# Side-chain swaps in an antibody against an ABM domain-containing protein

The antibody Fv covered a mixed surface on its target, an ABM domain-containing protein: a helical stretch with charged and hydrophobic side chains, neighboring strands, and adjoining loops.

Target sequence: MIYITVKKKLKPGTAEAYLAASQAYTDATRAEPGNLFYEHYRSVDDPDTILTIEAFTDKAAGEAHVNTDHFQNGVDGDAKQYIAERPDIMYIDAADRDGWDKMSEF

Starting design: VH: QVQLQQSGPELVRPGASVKMSCKASGYTDPLAQFHWVKQRPGQALEWIGMISPVFDSVTLNQKFRGKATLNVDKSSNTAYMQLSSLTSEDSAVYYCARTFMEDNYWGQGTTLTVSS VL: DIQMTQSPASLSASVGETVTITCRASENIKKFVTWYQQKQGKSPQLLVYNASRLAEGVPSRFSGSGSGTQFSLKINSLQPEDFGGYFCQHYRRSPKTFGGGTKLEVK

A model of the two together, with the target as the first chain:
Amino acid sequence: MIYITVKKKLKPGTAEAYLAASQAYTDATRAEPGNLFYEHYRSVDDPDTILTIEAFTDKAAGEAHVNTDHFQNGVDGDAKQYIAERPDIMYIDAADRDGWDKMSEF
Amino acid sequence: QVQLQQSGPELVRPGASVKMSCKASGYTDPLAQFHWVKQRPGQALEWIGMISPVFDSVTLNQKFRGKATLNVDKSSNTAYMQLSSLTSEDSAVYYCARTFMEDNYWGQGTTLTVSS
Amino acid sequence: DIQMTQSPASLSASVGETVTITCRASENIKKFVTWYQQKQGKSPQLLVYNASRLAEGVPSRFSGSGSGTQFSLKINSLQPEDFGGYFCQHYRRSPKTFGGGTKLEVK
Repeated sequence: MIYITVKKKLKPGTAEAYLAASQAYTDATRAEPGNLFYEHYRSVDDPDTILTIEAFTDKAAGEAHVNTDHFQNGVDGDAKQYIAERPDIMYIDAADRDGWDKMSEF
Repeated sequence: QVQLQQSGPELVRPGASVKMSCKASGYTDPLAQFHWVKQRPGQALEWIGMISPVFDSVTLNQKFRGKATLNVDKSSNTAYMQLSSLTSEDSAVYYCARTFMEDNYWGQGTTLTVSS
Repeated sequence: DIQMTQSPASLSASVGETVTITCRASENIKKFVTWYQQKQGKSPQLLVYNASRLAEGVPSRFSGSGSGTQFSLKINSLQPEDFGGYFCQHYRRSPKTFGGGTKLEVK
């Protein structure tokens, strides 16, 4: 599993506009055969910060993702206009995983 | 600030091989690819190929199959290109570039001269 | 392979003039085109990506347009520093070929 997380600092007060404008890119990514998930989360303590988590089945699926038209047109599409500064990114090759597990403590 | 530092100029004989390097320093997107480009004097740019460090993939222009071999050392963020069976047609400036979407960084070029 | 036909190959113009350089792709490449400036003896510098998006720090007198197979780079009100080489490149798929280039010279 290729796991990617992106921390996006938005222009003040634009999180709802960002989420609305990013929906087309989100839908297109979720439609990829190798996409396991693509999800946005808003920070409780900073409403202008969005965390995106995404996963792809393997390196081939990750490479297919970056070769798609929606990716090559620009990540987030029109929602990019609301990003205030270069996002932080972590890329993790989690070879032994294929998705979420359930926590046994609950 | 991203910087690409290429290895120094090379003067080699026909039939030899050469290996040139491209070290990326500063933060770059981990999805960024290393591209190699050839330019003979007064000529257009010619795309040689690319290597994706995170996907372990190499794509070569068919014109350079058997001529160019691309590698990367992920730990030092350094790309390598080996050119084999050199002829005078291989005399050029060779650029590396680290590109991903709007990120577009170029090295200073490595001049290769193949002379008998 | 996708071919990029760039024209003109050379162009003479004066400071203050407006010029347009064109690239035609041999097949539909949507908006997957970059434009570069290259001064003699220097590496290429990005001007425009995704056909029409201006790179950071590039003067607003530069603009890109087009989609599909026809693309243009326009330079309004030429400045002395704008003379040099210009190249298009597609990134629709591999190989990511360049146009033949345009040499922009002072008249």

All structures and binding outcomes came from prediction, and none was measured. Residues were numbered sequentially along each chain. Each variant was built on the best design so far, the incumbent.

## Light-chain F32A + R92L

The predicted affinity of F32A + R92L showed a large decline from the starting design. Light-chain Phe32 in CDR-L1 had rested against target Asp69, Gln72 and Asn73, while Arg92 in CDR-L3 had formed a salt bridge with target Asp69. With both ring and charge gone, the antibody could not be placed reliably, and either loss may have been responsible.

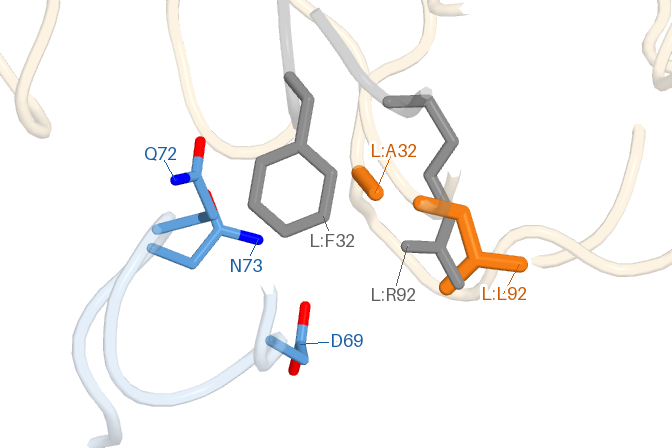
Light-chain F32A + R92L beside target Asp69, Gln72 and Asn73, with old side chains gray, new ones orange and target residues blue. In every panel, a dashed line is a polar contact in that particular model; the description keeps to bonds found in a majority of the models.

## Light-chain I29V

The computed effect of I29V on binding was about neutral. Neither side chain made steady target contact from this CDR-L1 position, so the missing carbon probably mattered little. The swap was not kept.

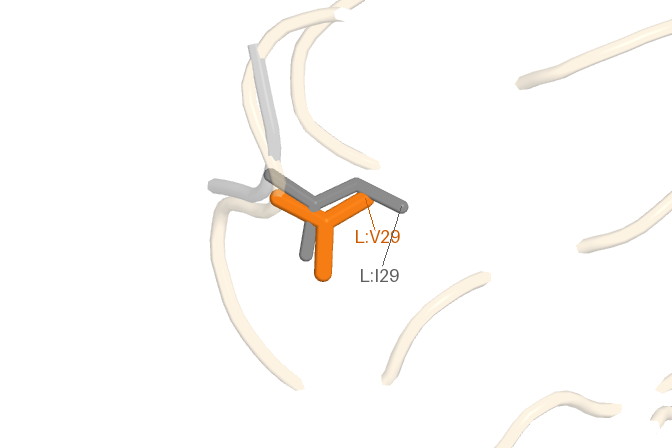
Light-chain I29V, with no target residue near enough to draw.

## Heavy-chain D29E + S52G and light-chain Y49F

Modelling suggested that these swaps greatly hindered recognition. Heavy-chain Asp29 and Ser52 and light-chain Tyr49 had only grazed target Ile89, Glu63 and Lys80, respectively. Such marginal contacts did not explain why the binding arrangement became uncertain.

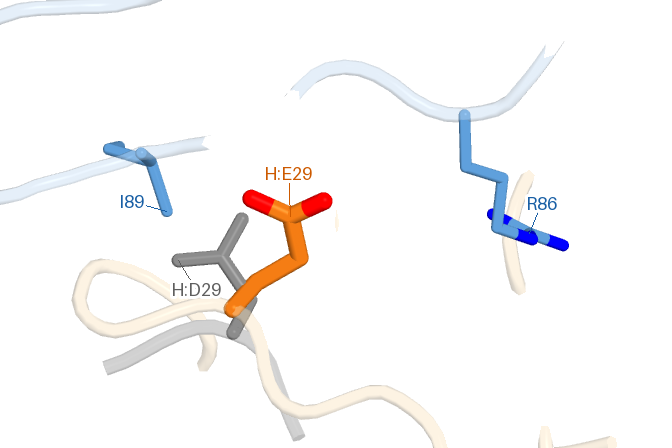
Heavy-chain D29E near target Arg86 and Ile89.

## Heavy-chain Y27G + F55Y + D56N

Compared with the incumbent, this variant was predicted to reduce affinity. In CDR-H2, Phe55 had lain against target Lys59, Gly62, Glu63 and Val66, and Asp56 had paired with that lysine. Heavy-chain Tyr27 had leaned on target Arg86. No dependable complex emerged, possibly because of the lost ring, the added hydroxyl or the neutralized charge.

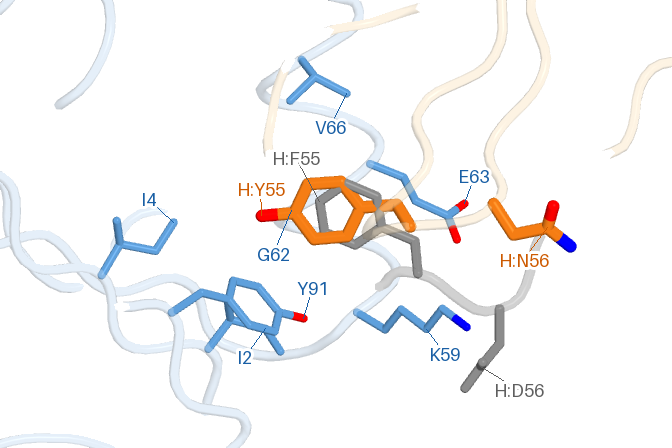
Heavy-chain F55Y + D56N near target Lys59, Gly62, Glu63 and Val66.

## Heavy-chain Y27D and light-chain Y91V

Predicted affinity for this pair fell far below the incumbent's, with no clear binding geometry. Heavy-chain Tyr27 had packed against target Arg86, and light-chain Tyr91 had brushed target Gln72. Although aspartate can pair with arginine, losing one or both rings may have outweighed any attraction.

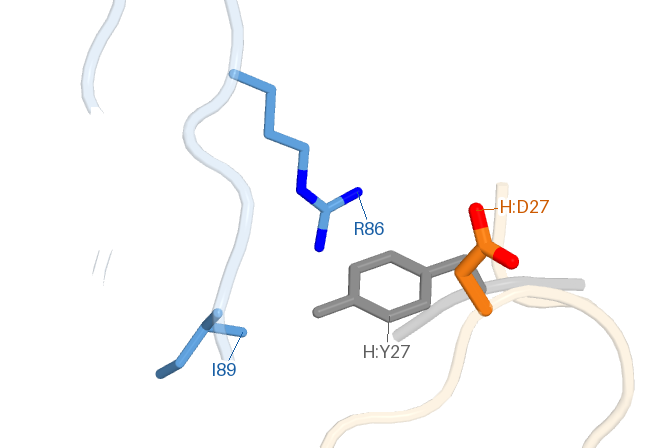
Heavy-chain Y27D, overlaid on the earlier pose, near target Arg86 and Ile89.

## Heavy-chain F55D + D103S + Y105R

The modelled effect on binding was strongly negative, and the antibody's placement was uncertain. F55D replaced the ring on the target helix with a carboxylate near target Glu63. In CDR-H3, D103S removed a salt bridge to target Arg86, while Y105R put a positive charge where tyrosine had skimmed that arginine. Both packing and charge pairing plausibly suffered.

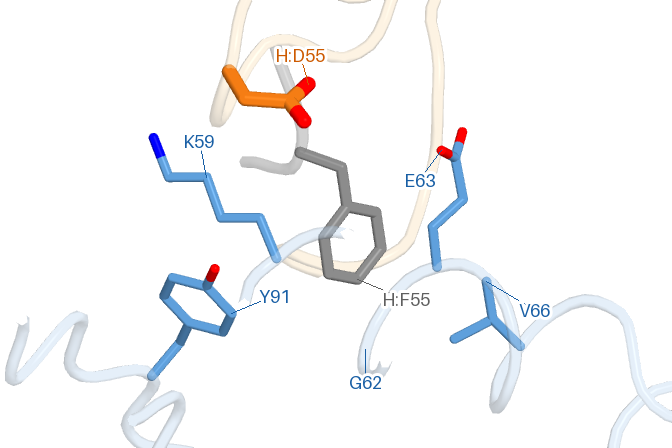
Heavy-chain F55D, overlaid on the earlier pose, near target Lys59, Glu63 and Val66.

## Heavy-chain T99I + F100L and light-chain S52D

Modelling suggested that these swaps enhanced recognition, and the variant became the incumbent. In CDR-H3, Phe100 had contacted target Val66 and Phe71; the smaller, still hydrophobic Leu100 retained only Phe71. Heavy-chain position 99 and light-chain position 52 made no lasting target contact before or after. The contacts did not explain the gain, and no single swap could be credited.

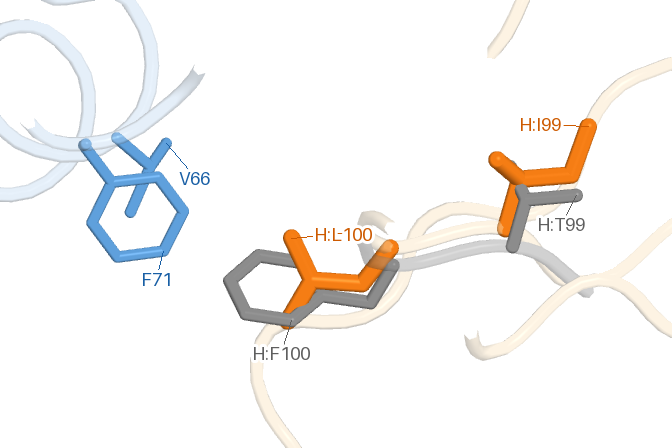
Heavy-chain T99I + F100L near target Val66 and Phe71.

## Light-chain F32L

F32L was predicted to reduce affinity sharply, leaving no well-defined complex. Leucine preserved hydrophobicity but lacked the flat face that light-chain Phe32 had presented to target Asp69, Gln72 and Asn73. Because the swap came alone, it suggested that the ring's size or shape mattered here.

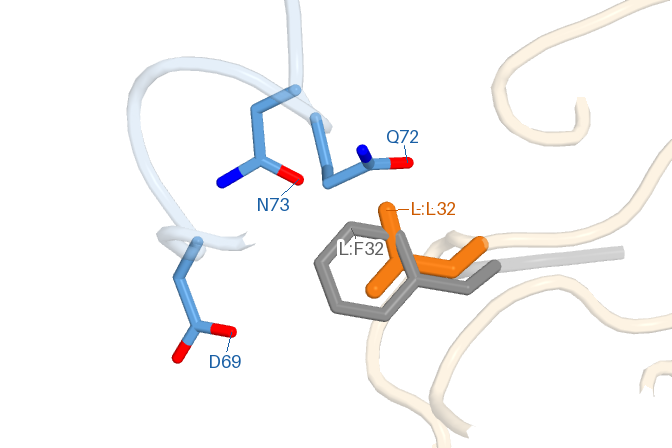
Light-chain F32L near target Asp69, Gln72 and Asn73.

## Heavy-chain M101I

Predicted affinity improved with M101I, which was carried forward. Met101 in CDR-H3 had touched target Phe71, Gln72 and Gly74, and isoleucine kept the contacts with Phe71 and Gln72. Its branched, less flexible side chain may have fitted beside the target ring with a smaller loss of freedom.

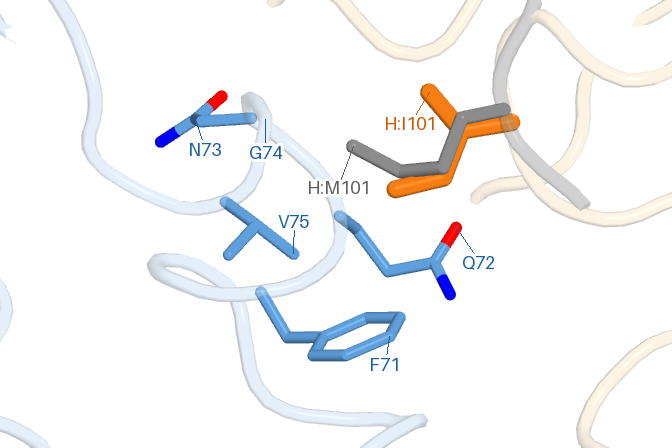
Heavy-chain M101I near target Phe71, Gln72 and Gly74.

## Heavy-chain F55D + D56Y

The computed effect of F55D + D56Y on binding was strongly negative. Heavy-chain Phe55 had spanned the target helix and, by this stage, target Tyr91, while heavy-chain Asp56 had bridged to target Lys59. Reversing the order of aromatic and acid gave no reliable placement, suggesting that their exact positions mattered.

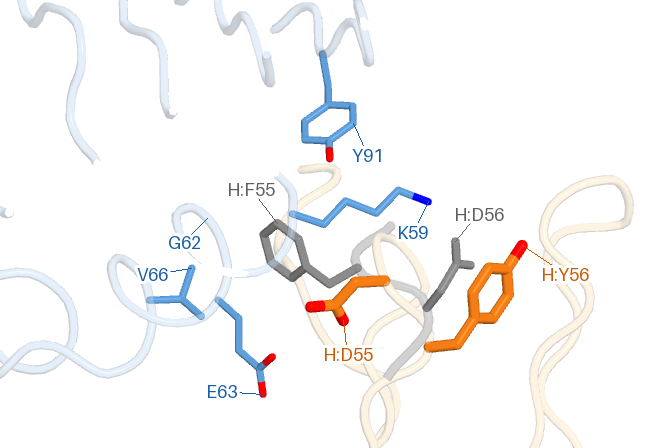
Heavy-chain F55D + D56Y near target Lys59, Glu63, Val66 and Tyr91.

## Heavy-chain D29Q + I101N + D103P

Modelling indicated that this variant severely hindered recognition and left the complex unresolved. I101N made a side chain against target Phe71 and Gln72 polar. D103P removed the salt bridge to target Arg86 and may have distorted CDR-H3, while D29Q altered a faint contact with target Ile89. Their contributions could not be separated.

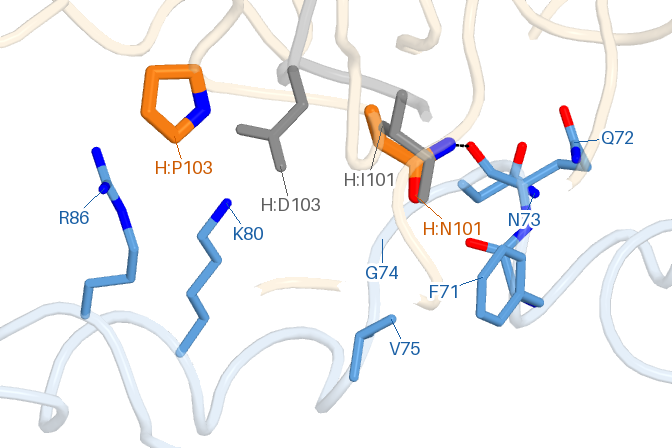
Heavy-chain I101N + D103P near target Phe71, Gln72, Lys80 and Arg86.

## Light-chain A55G

A55G was predicted to roughly preserve affinity, and the incumbent stayed. This CDR-L2 position had no persistent target contact with or without its methyl group, consistent with the neutral result.

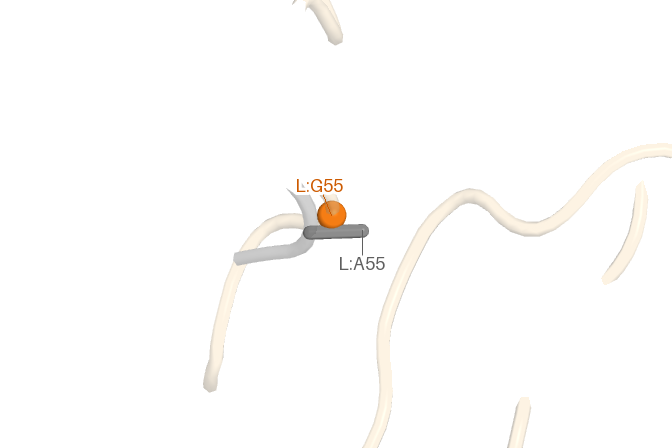
Light-chain A55G, with no target residue within drawing range.

## Heavy-chain L100I + I101Y and light-chain N50D

Predicted affinity declined steeply with these swaps, and no convincing pose remained. Both heavy-chain residues had packed against target Phe71, where altered branching and a bulky tyrosine may have fitted poorly. Light-chain Asn50 had hydrogen-bonded to the backbone of target Asn73, a bond that aspartate, lacking the amide donor, might not sustain.

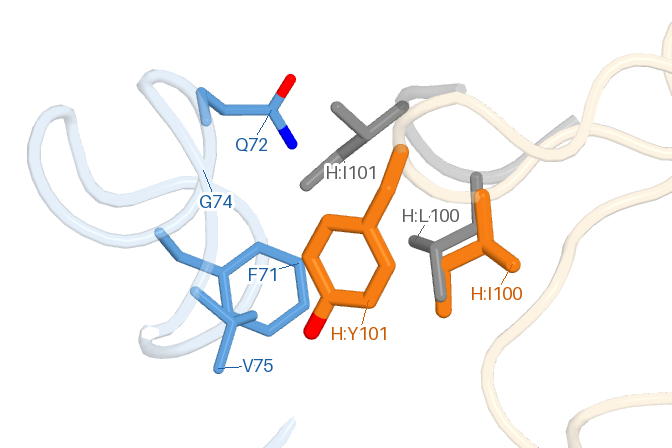
Heavy-chain L100I + I101Y, overlaid on the earlier pose, near target Phe71 and Gln72.

## Heavy-chain Y27R + A32G

The modelled effect of Y27R + A32G on binding was positive, and both CDR-H1 swaps were kept. Heavy-chain Tyr27 by now only grazed target Arg86, whereas the new arginine formed a salt bridge with target Asp88. That pairing offered a plausible explanation, although A32G, without steady target contact before or after, could have helped by changing the loop's flexibility.

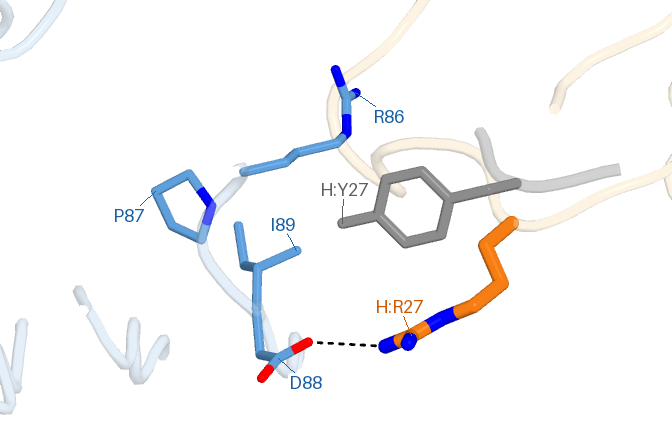
Heavy-chain Y27R near target Arg86 and Asp88.

## Heavy-chain P30L + F55V and light-chain R53K

Relative to the incumbent, this variant was predicted to reduce affinity greatly, and its orientation was uncertain. Heavy-chain Pro30 had sat against target Ile89 and Tyr91, and leucine may have reshaped its loop. Valine probably could not cover the helix as heavy-chain Phe55 had. Light-chain Arg53 had only skimmed target Asp78, and lysine retained its charge.

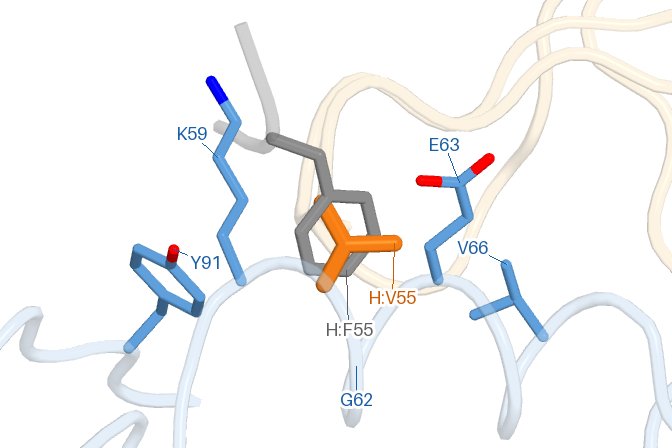
Heavy-chain F55V near target Lys59, Glu63, Val66 and Tyr91.

## Heavy-chain D29T + L31I

Predicted affinity for D29T + L31I dropped far below the incumbent's. In CDR-H1, Leu31 had nestled among target Ile4, Ile89 and Tyr91; isoleucine instead met target Phe71 and Tyr91. The slight contact of heavy-chain position 29 shifted from target Ile89 to Arg86. Lost packing against the strand isoleucines was a plausible cause, though neither swap was tested alone.

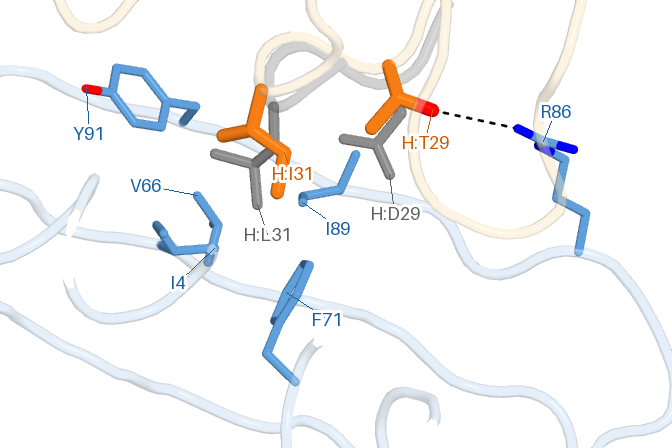
Heavy-chain D29T + L31I near target Ile4, Phe71, Arg86, Ile89 and Tyr91.

## Heavy-chain L31N + D103H and light-chain N50I

The computed effect on binding was strongly negative, with no trustworthy arrangement of the partners. L31N introduced a polar amide at the hydrophobic strand patch, and D103H removed the acid paired with target Arg86. N50I eliminated the group that had hydrogen-bonded to the backbone of target Asn73. Any of these could have contributed.

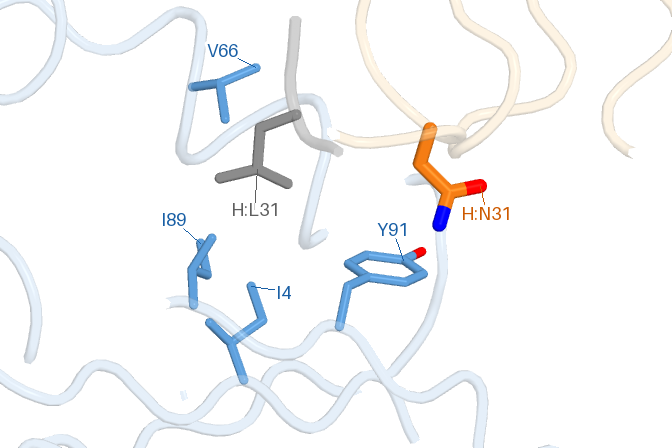
Heavy-chain L31N, overlaid on the earlier pose, near target Ile4, Ile89 and Tyr91.

## Heavy-chain Y27R + A32G + T99I + F100L + M101I and light-chain S52D

The best design combined these swaps and was predicted, with a confidently modelled interface, to bind far better than the start.

Final design: VH: QVQLQQSGPELVRPGASVKMSCKASGRTDPLGQFHWVKQRPGQALEWIGMISPVFDSVTLNQKFRGKATLNVDKSSNTAYMQLSSLTSEDSAVYYCARILIEDNYWGQGTTLTVSS VL: DIQMTQSPASLSASVGETVTITCRASENIKKFVTWYQQKQGKSPQLLVYNADRLAEGVPSRFSGSGSGTQFSLKINSLQPEDFGGYFCQHYRRSPKTFGGGTKLEVK

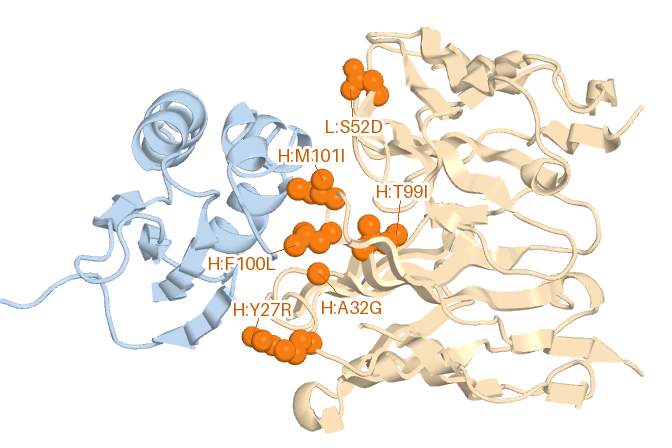
The final complex, with the target pale blue, the antibody pale orange and side chains changed from the start as orange spheres.

The predictions favored closely fitted hydrophobic side chains: heavy-chain Pro30 and Leu31 on the target strands around Ile89 and Tyr91, and heavy-chain Leu100 and Ile101 on target Phe71. Along the helical surface, they favored keeping phenylalanine at heavy-chain position 55 and light-chain position 32, though only the latter was tested alone.

Around this packing, the favored design paired heavy-chain Arg27, Asp56, Glu102 and Asp103 with target Asp88, Lys59, Lys80 and Arg86, respectively, and light-chain Lys30 and Arg92 with target Asp69. Light-chain Asn50 supplied an amide for the backbone of target Asn73.

The predictions argued against shrinking either phenylalanine, making the hydrophobic contacts polar or removing salt bridges, although most of that evidence came from combined swaps. Even conservative changes at contact positions could accompany large predicted losses, so shape appeared to matter alongside chemical class.